# Mutating a nanobody against CD209 antigen-like protein C

The target is CD209 antigen-like protein C from sharks (Selachii), possibly a single domain of it.

Target sequence: MGLPCPQDGLYYFSSHTASWEEAQRFCKLLNADLVVINSSEEKKYLHVDMKNTCWIGLHDSVEEGKWHWVDGTDYDSTVKFWRSGQPNGNRNENCAAMTSDGEWHDWPCSSRHRLICEKSV

Starting nanobody, numbered sequentially along the chain: QVQLVESGGGSVQAGGSLRLSCAASGYSLSNYDLGWFRQAPGKEREGVAALLPKDGVTYYADSVKGRFTVSLDNAKNTVYLQMNSLKPEDTALYYCAAVPSDGSTYSGRNSKMYWGQGTQVTVSA

This is the structural model for those sequences.
């Protein structure tokens, strides 16, 4: 699976892998961002369609422990789906991915994962 | 800021080749993420190829993989789409696009996306 063909809805699920920065820039080229998860319903929807670990639009690259959504959505006011014990404050794991179990894990931003893009509304 | 002008479209028989060019003025394309898109009559616009020069990576739609190649000539500030083994289903209006590759990755700030005017490709059976 390469570049997306026109798809229904707001989401593109990649078959290719990328680093977090590469993934976000790819989404930007599609006039989108890495996905921002605002609710348990959205998370469940995305989880059903996933096949692998996928980057989401969440990072703490500016200041360790201060997580930011790429679209500016306030992190503190949104629901969180971190795996128990995560995020662990590892300075080298500044980017978040959703795993096949629907939980979030922090990873090195240089790790290569599939990605989910979401178009802005 | 950056202005994009496509050229190289035209009519060709199935199995033929064309090379599209997208020349930029104002700013160096090596600082942009680059894409080719197409829109066939009655269809939505779709991505065809992408080039992220900073990373040195390319991406292709499954329908064109192995037949199309995207490249950037920095000296001419021009991105190309080499299209080989063309099929009637490749008939479309082709656009190039550019997005600055800096400044927006971690903040979600809107980056302006620049588009060319499009160049028509027609592939006859």
């Amino acid at each position: 699976m390469g570049l997306p063909c026109p798809q229904d809805g707001l989401y593109y699920f990649s078959s290719h892998t990328a680093s977090w920065e590469e993934a976000q820039r790819f989404c930007k080229l599609l006039n989108a961002d890495l996905v921002v998860i605002n609710s348990s319903e959205e998370k469940k929807y995305l989880h059903v369609d996933m096949k692998n670990t996928c980057w989401i639009g969440l990072h703490d690259s500016v200041e360790e422990g201060k997580w930011h959504w790429v679209d500016g959505t306030d992190y503190d006011s949104t629901v969180k789906f971190w795996r128990s014990g995560q995020p662990n404050g590892n300075r080298n794991e500044n980017c978040a991915a959703m795993t096949s179990d629907g939980e979030w894990h922090d990873w090195p931003c240089s790790s290569r994962h599939r990605l989910i893009c979401e178009k802005s509304v | 800021q950056v202005q994009l002008v496509e050229s190289g479209g035209g009519s060709v028989q199935a199995g033929g080749s064309l090379r599209l060019s997208c020349a930029a003025s104002g700013y160096s394309l090596s600082n942009y993420d680059l894409g080719w898109f197409r829109q066939a009559p009655g269809k939505e616009r779709e991505g065809v190829a992408a080039l992220l020069p900073k990373d040195g990576v390319t991406y292709y739609a499954d329908s064109v993989k192995g037949r199309f190649t995207v490249s950037l000539d920095n000296a001419k500030n021009t991105v190309y789409l080499q299209m080989n083994s063309l099929k009637p289903e490749d008939t479309a209006l082709y656009y190039c696009a550019a997005v600055p590759s800096d400044g927006s990755t971690y903040s979600g700030r809107n980056s302006k996306m620049y588009w060319g005017q499009g160049t028509q490709v027609t592939v006859s059976a």

All structures and binding changes here are computed, and none comes from a laboratory measurement.

## p.Leu34Gly/p.Tyr59Phe/p.Ser104Ile

With p.Leu34Gly/p.Tyr59Phe/p.Ser104Ile, predicted affinity falls sharply from the starting design, our initial baseline. In that design, CDR2 Tyr59 rests against target His16 and Phe26 and hydrogen-bonds to target Glu22. Phenylalanine lacks the hydroxyl for that bond. CDR1 Leu34 only grazes target Leu29, though replacing it with glycine could loosen the nanobody's fold, and CDR3 Ser104 has no consistent partner. The mutant cannot be placed reliably on the target, and no single mutation can be blamed.

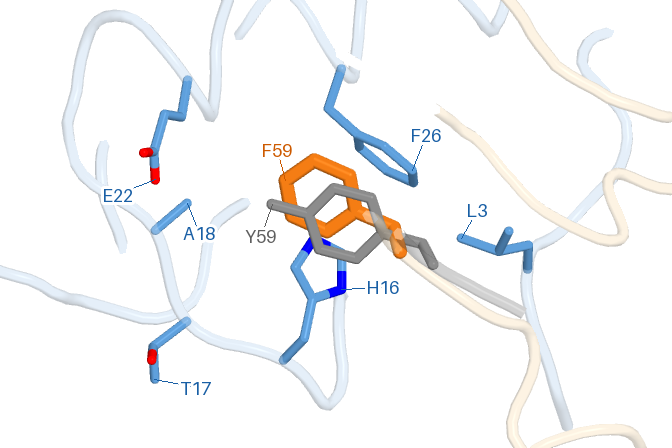
The p.Tyr59Phe site near target His16, Glu22 and Phe26, with the old side chain gray, the new one orange and target residues blue. In every panel, a dashed line is a polar contact in that particular model; the text goes by what most predictions agree on, which may be fewer bonds.

## p.Ser101Tyr

The p.Ser101Tyr mutant is expected to be a weaker binder. In the baseline, CDR3 Ser101 just reaches target Arg25. A tyrosine ring could in principle cover more of that arginine, but the mutant's binding position is too uncertain for contacts to explain the loss. The baseline stays.

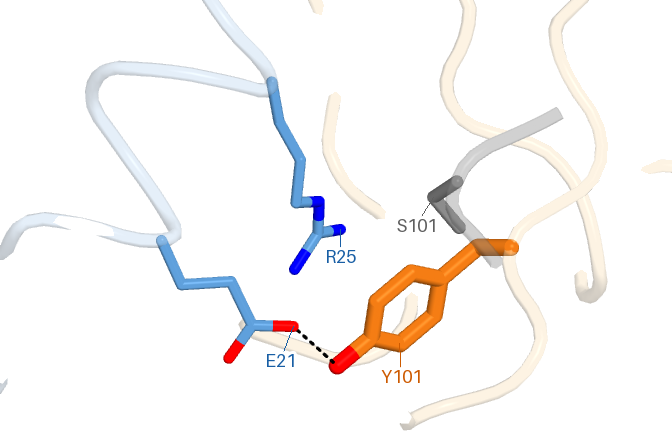
Close-up of p.Ser101Tyr with target Glu21 and Arg25.

## p.Tyr106Leu

The modelled interface deteriorates severely with p.Tyr106Leu. CDR3 Tyr106 lies against target Trp20, Glu21, His59 and Ser61, and its backbone hydrogen-bonds to that histidine. With leucine, no dependable binding arrangement emerges. A shorter, branched side chain with no polar tip probably cannot span this partly aromatic, partly polar patch, and the tyrosine is kept.

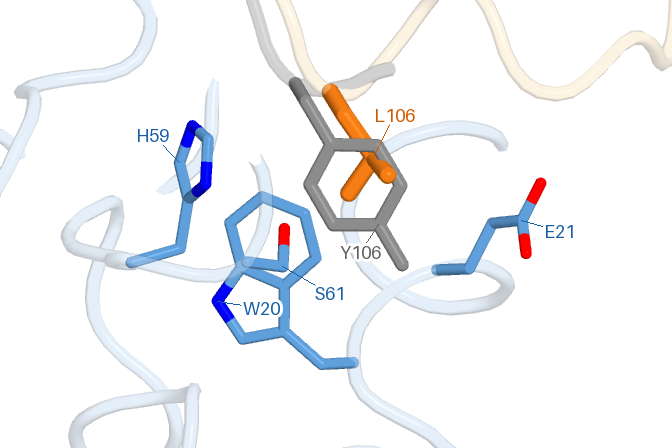
The p.Tyr106Leu site among target Trp20, Glu21, His59 and Ser61.

## p.Thr58Ser/p.Ser101Tyr/p.Met113Arg

Predicted affinity rises with p.Thr58Ser/p.Ser101Tyr/p.Met113Arg, which becomes the baseline. In CDR3, Met113 only lay against target Leu29. Arg113 reaches target Leu29, Leu30 and Asn31 and hydrogen-bonds to the backbone of both leucines. Arginine plausibly suits this spot because the end of a helix exposes backbone carbonyls.

The nanobody's Tyr101 now rests against target Arg25 and hydrogen-bonds to target Glu21, while CDR2 position 58 has no lasting contact with either side chain. Elsewhere, nanobody Val99 gains contact with target Lys28, and nanobody Asp62 leaves target Met1. Since p.Ser101Tyr was unfavorable alone, one or both accompanying mutations appear to make the difference.

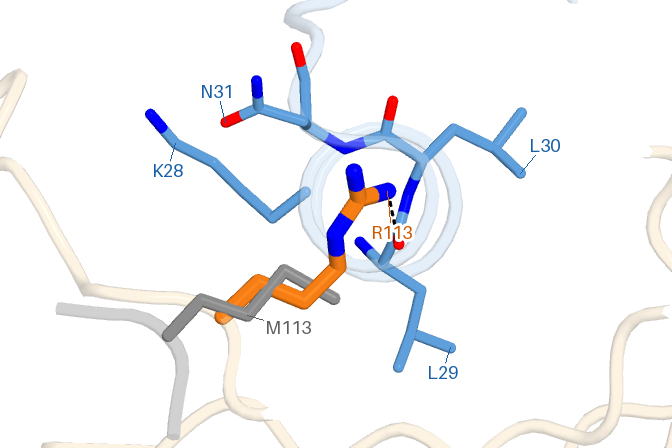
Close-up of p.Met113Arg beside target Lys28, Leu29, Leu30 and Asn31.

## p.Asp33Thr/p.Gly35Ser

The pair p.Asp33Thr/p.Gly35Ser is predicted to be highly damaging and is dropped. CDR1 Asp33 contacts target Arg25 and Leu29 and forms a salt bridge with the arginine, which neutral threonine cannot do. Nearby, Gly35 skims target Leu29, where even a serine might cause crowding. Either could matter, but the mutant's placement is too unreliable to tell.

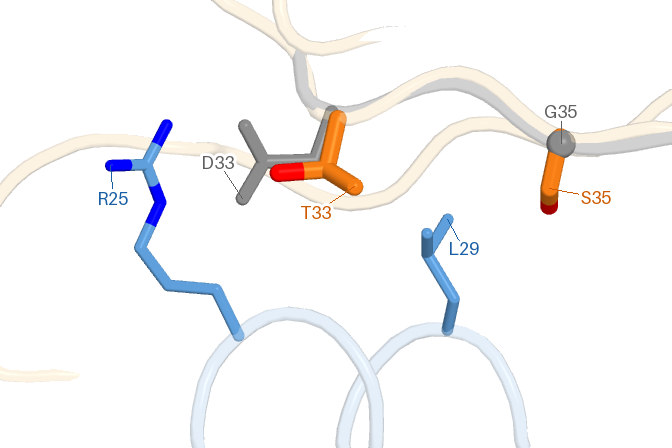
The p.Asp33Thr/p.Gly35Ser mutant laid onto the baseline's pose, with target Arg25 and Leu29.

## p.Gly103Ser/p.Asn110Ala

With p.Gly103Ser/p.Asn110Ala, the modelled interface improves, and both CDR3 mutations enter the baseline. Their own contacts explain little: Ser103 brushes target Glu21 where glycine had no regular partner, and Ala110 grazes target Lys28 just as asparagine did.

Around them, nanobody Asp55 settles against target Glu22, and the backbone of nanobody Arg109 hydrogen-bonds to target Lys28. The nanobody also gives up contacts from its Leu52 to target Arg25 and its Val99 to target Lys28, along with its Tyr101 bond to target Glu21. The gain may come from a change in loop shape or flexibility.

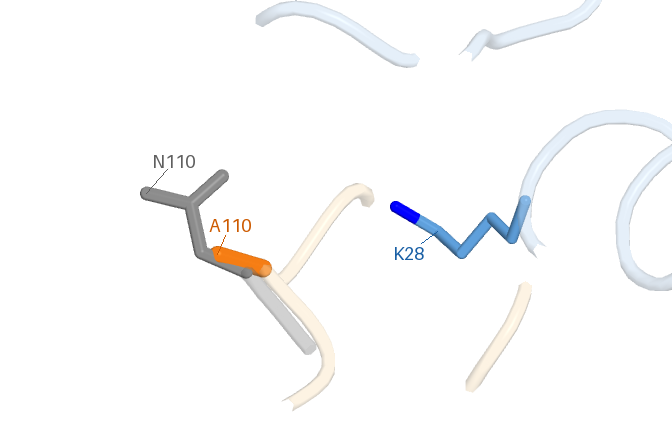
The p.Asn110Ala site next to target Lys28.

## p.Ala97Trp/p.Tyr101Trp

Predicted affinity decreases steeply for p.Ala97Trp/p.Tyr101Trp, so the baseline stands. Ala97, at the base of CDR3, lightly touches target Leu29, and nanobody Tyr101 lies against target Arg25. Tryptophan needs more room at both sites, especially in place of alanine. Crowding is a reasonable guess, although no trustworthy complex is available to confirm it.

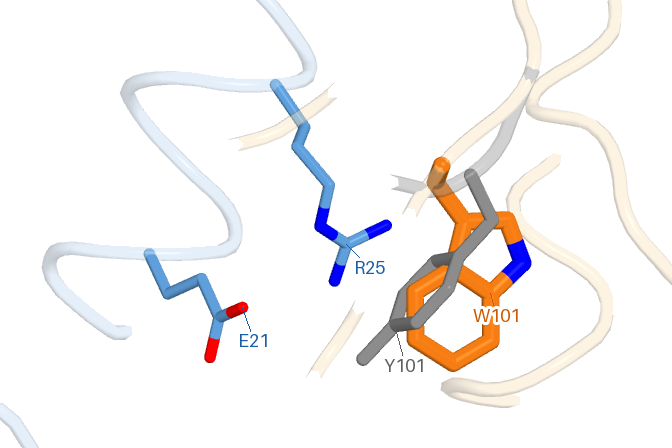
The p.Tyr101Trp mutation near target Glu21 and Arg25, with the mutant laid onto the baseline's pose.

## p.Ala97Asn/p.Ser103Ile

The p.Ala97Asn/p.Ser103Ile mutant is expected to be a much weaker binder and is set aside. Nanobody Asn97 grazes target Leu29 as alanine did, while Ile103 loses serine's light contact with target Glu21. Nanobody Val99 leaves target Leu29, though Asp33 of CDR1 moves against it, and nanobody Arg113 gains a bond to the backbone of target Lys28.

These shifts hardly account for so large a loss. Both larger replacements for the nanobody's Ala97 fare badly, hinting at limited space, but neither is tested alone.

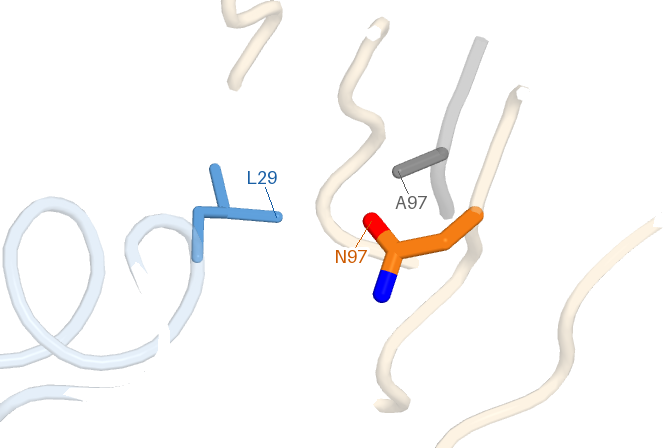
Close-up of p.Ala97Asn with target Leu29.

## p.Ala50Gly/p.Tyr59Phe/p.Arg109Asn

The combination p.Ala50Gly/p.Tyr59Phe/p.Arg109Asn is predicted to be damaging and is not kept. Each mutation gives something up. In CDR2, Gly50 lacks the methyl group that met target Phe26 and only skims target Leu29. Phe59 still lies against target His16 and Phe26 but cannot hydrogen-bond to target Glu22.

In CDR3, Asn109 loses the backbone bond to target Lys28, keeping only faint contact with it and target Val70. A new bond from nanobody Arg113 to that lysine's backbone apparently does not compensate.

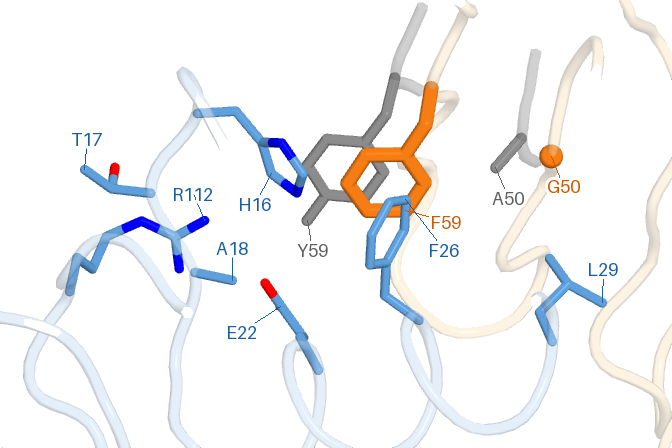
The p.Tyr59Phe and p.Ala50Gly sites with target His16, Glu22, Phe26 and Leu29.

## p.Thr105Pro

The single mutation p.Thr105Pro is predicted to be advantageous and joins the baseline. CDR3 Thr105 lay against target Glu21 and Arg25, whereas proline meets Glu21 and Gln24 on the same helix. Target Arg25 now hydrogen-bonds to nanobody Tyr101 and the backbone of nanobody Asp102, and loses its salt bridge to nanobody Asp33.

Proline restricts backbone rotation, so it may hold CDR3 in a shape that fits around the arginine. Here a mutation's benefit may come largely through its neighbors.

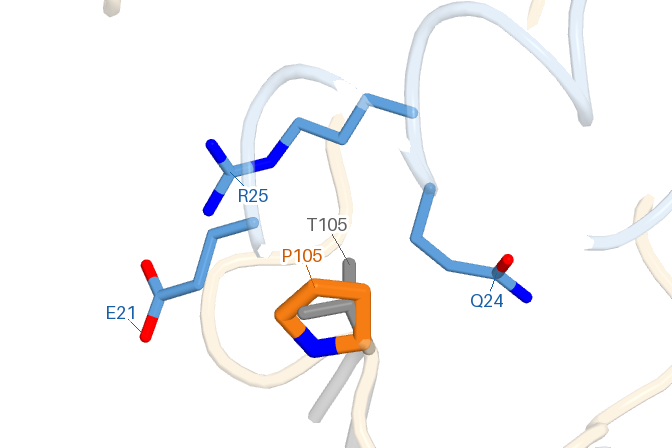
The p.Thr105Pro site facing target Glu21, Gln24 and Arg25.

## p.Val57His/p.Val99Ile

Predicted affinity is essentially unchanged by p.Val57His/p.Val99Ile. CDR2 Val57 only brushed target Glu22, while histidine lies against it and forms a hydrogen bond. CDR3 Ile99 keeps valine's contact with target Leu29 and extends to target Lys28, and nanobody Arg113 also settles against that leucine. The added contacts bring no net gain, perhaps because burying polar groups has its own cost. The baseline keeps both valines.

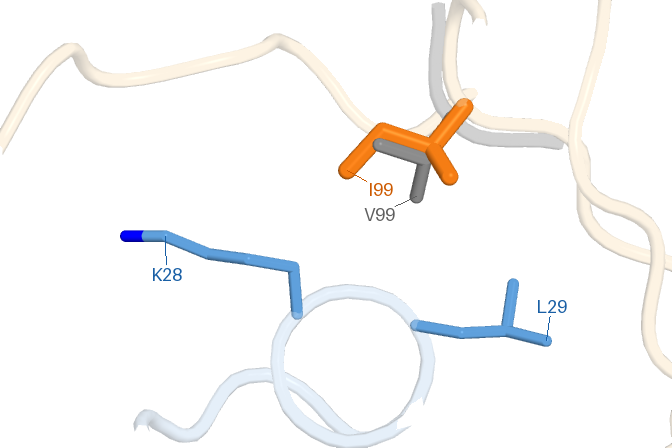
Close-up of p.Val99Ile with target Lys28 and Leu29.

## p.Ser103Arg

The p.Ser103Arg mutation is predicted to be tolerated, with no clear benefit, so serine stays. In the current baseline, this CDR3 position hydrogen-bonds to target Arg25 through its backbone, and the mutant does the same. The new side chain probably points toward solvent, which would explain why its length and charge matter so little.

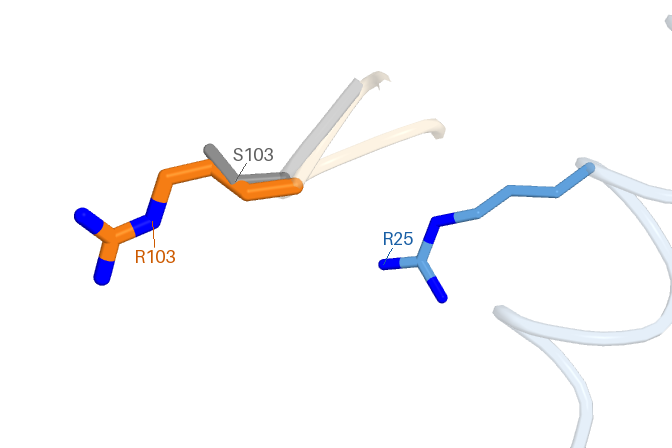
The p.Ser103Arg site beside target Arg25.

## p.Leu52Glu

With p.Leu52Glu, predicted affinity falls and the baseline is retained. CDR2 Leu52 sits loosely among target Glu22, Arg25 and Leu29. Glutamate hydrogen-bonds to the backbone of target Phe26 but forms no salt bridge with the arginine. Placing a negative charge in partly hydrophobic surroundings, near the target's acidic Glu22, probably costs more than the bond returns.

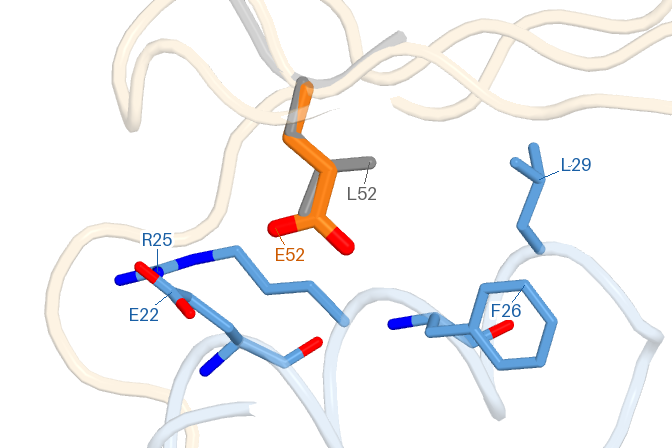
Close-up of p.Leu52Glu among target Glu22, Arg25, Phe26 and Leu29.

## p.Tyr106Arg/p.Arg113Ile

The modelled interface deteriorates with p.Tyr106Arg/p.Arg113Ile, and neither mutation is adopted. Nanobody Arg106 preserves tyrosine's contacts with target Trp20, Glu21, His59 and Ser61, including the backbone bond to the histidine. It also replaces a hydrogen bond to target Glu21 with a salt bridge and adds a bond to target Ser61.

Nanobody Ile113 still meets target Asn31 but loses the bond to the backbone of target Leu29, and nanobody Tyr101 stops hydrogen-bonding to target Arg25. These losses may outweigh the gains, though the missing aromatic ring at nanobody position 106 could also contribute.

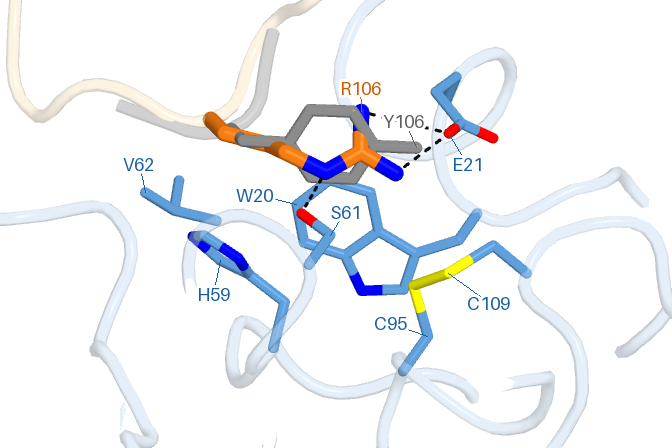
The p.Tyr106Arg site with target Trp20, Glu21, His59 and Ser61.

## p.Leu52Phe/p.Asp102Lys

For p.Leu52Phe/p.Asp102Lys, predicted affinity decreases greatly, leaving the baseline in place. CDR2 Phe52 presses more closely than leucine against target Glu22 and Arg25 and reaches target Phe26. CDR3 Lys102 loses aspartate's backbone bond to target Arg25 and brings a positive charge near it.

Nanobody Asp33 regains its salt bridge with that arginine, but the hydrogen bonds from nanobody Tyr101 to target Arg25 and from the nanobody Tyr106 backbone to target His59 disappear. Nanobody Asp55 also leaves target Glu22. Added bulk, charge repulsion or both may be displacing the loops.

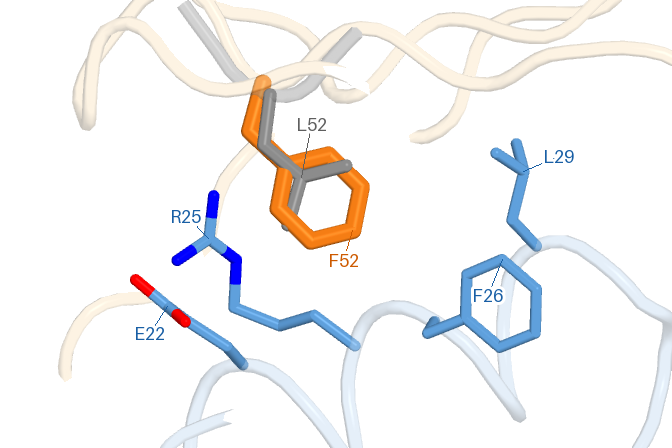
Close-up of p.Leu52Phe with target Glu22, Arg25, Phe26 and Leu29.

## What this target wants from a binder

The best design carries p.Thr58Ser/p.Ser101Tyr/p.Gly103Ser/p.Thr105Pro/p.Asn110Ala/p.Met113Arg. It is expected to be a much stronger binder than the starting nanobody, and its interface is predicted with confidence.

Final sequence: QVQLVESGGGSVQAGGSLRLSCAASGYSLSNYDLGWFRQAPGKEREGVAALLPKDGVSYYADSVKGRFTVSLDNAKNTVYLQMNSLKPEDTALYYCAAVPYDSSPYSGRASKRYWGQGTQVTVSA

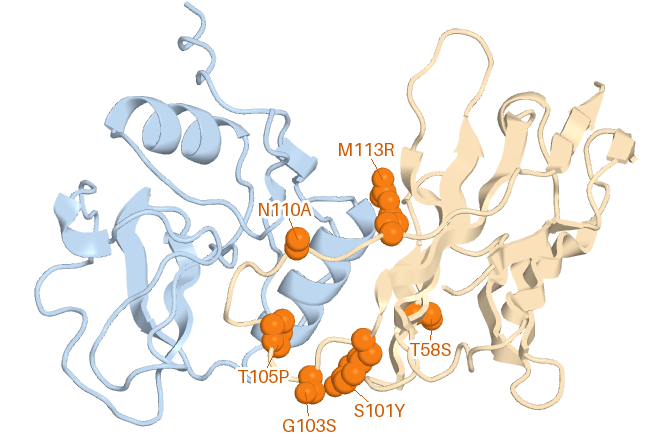
The whole final complex, with the target pale blue, the nanobody pale orange and side chains that differ from the start as orange spheres.

The predictions favor a binder that covers the target helix from Trp20 to Leu30, with Arg25 at the center. That arginine is met by the nanobody's Asp33, a salt bridge from Asp55, and hydrogen bonds from Tyr101 and the backbones of Asp102 and Ser103. A rigid proline at nanobody position 105 appears to support this arrangement and is the only gain traced to one mutation. Tyr101 is favored only in combination with other changes.

On the flanks, the models favor aromatic side chains with polar tips: nanobody Tyr106 against target Trp20, Glu21, His59 and Ser61, and nanobody Tyr59 against target His16, Phe26 and Glu22. Near the helix's end, they favor hydrophobic cover for target Leu29 and Leu30 from nanobody Phe37 and Val99. The nanobody's Arg109 adds a backbone bond to target Lys28, and its Arg113 supplies a long hydrogen-bond donor for the backbone of target Leu29.

The clearest nanobody changes to avoid are leucine at 106 and glutamate at 52. Evidence from combined mutations also cautions against enlarging its Ala97 or Leu52, removing the Tyr59 hydroxyl, reversing the charge of Asp102, or altering Asp33 through Gly35. Extra contacts alone do not reliably raise predicted affinity, and the favored design keeps its CDR3 hydrogen-bonded along the target helix.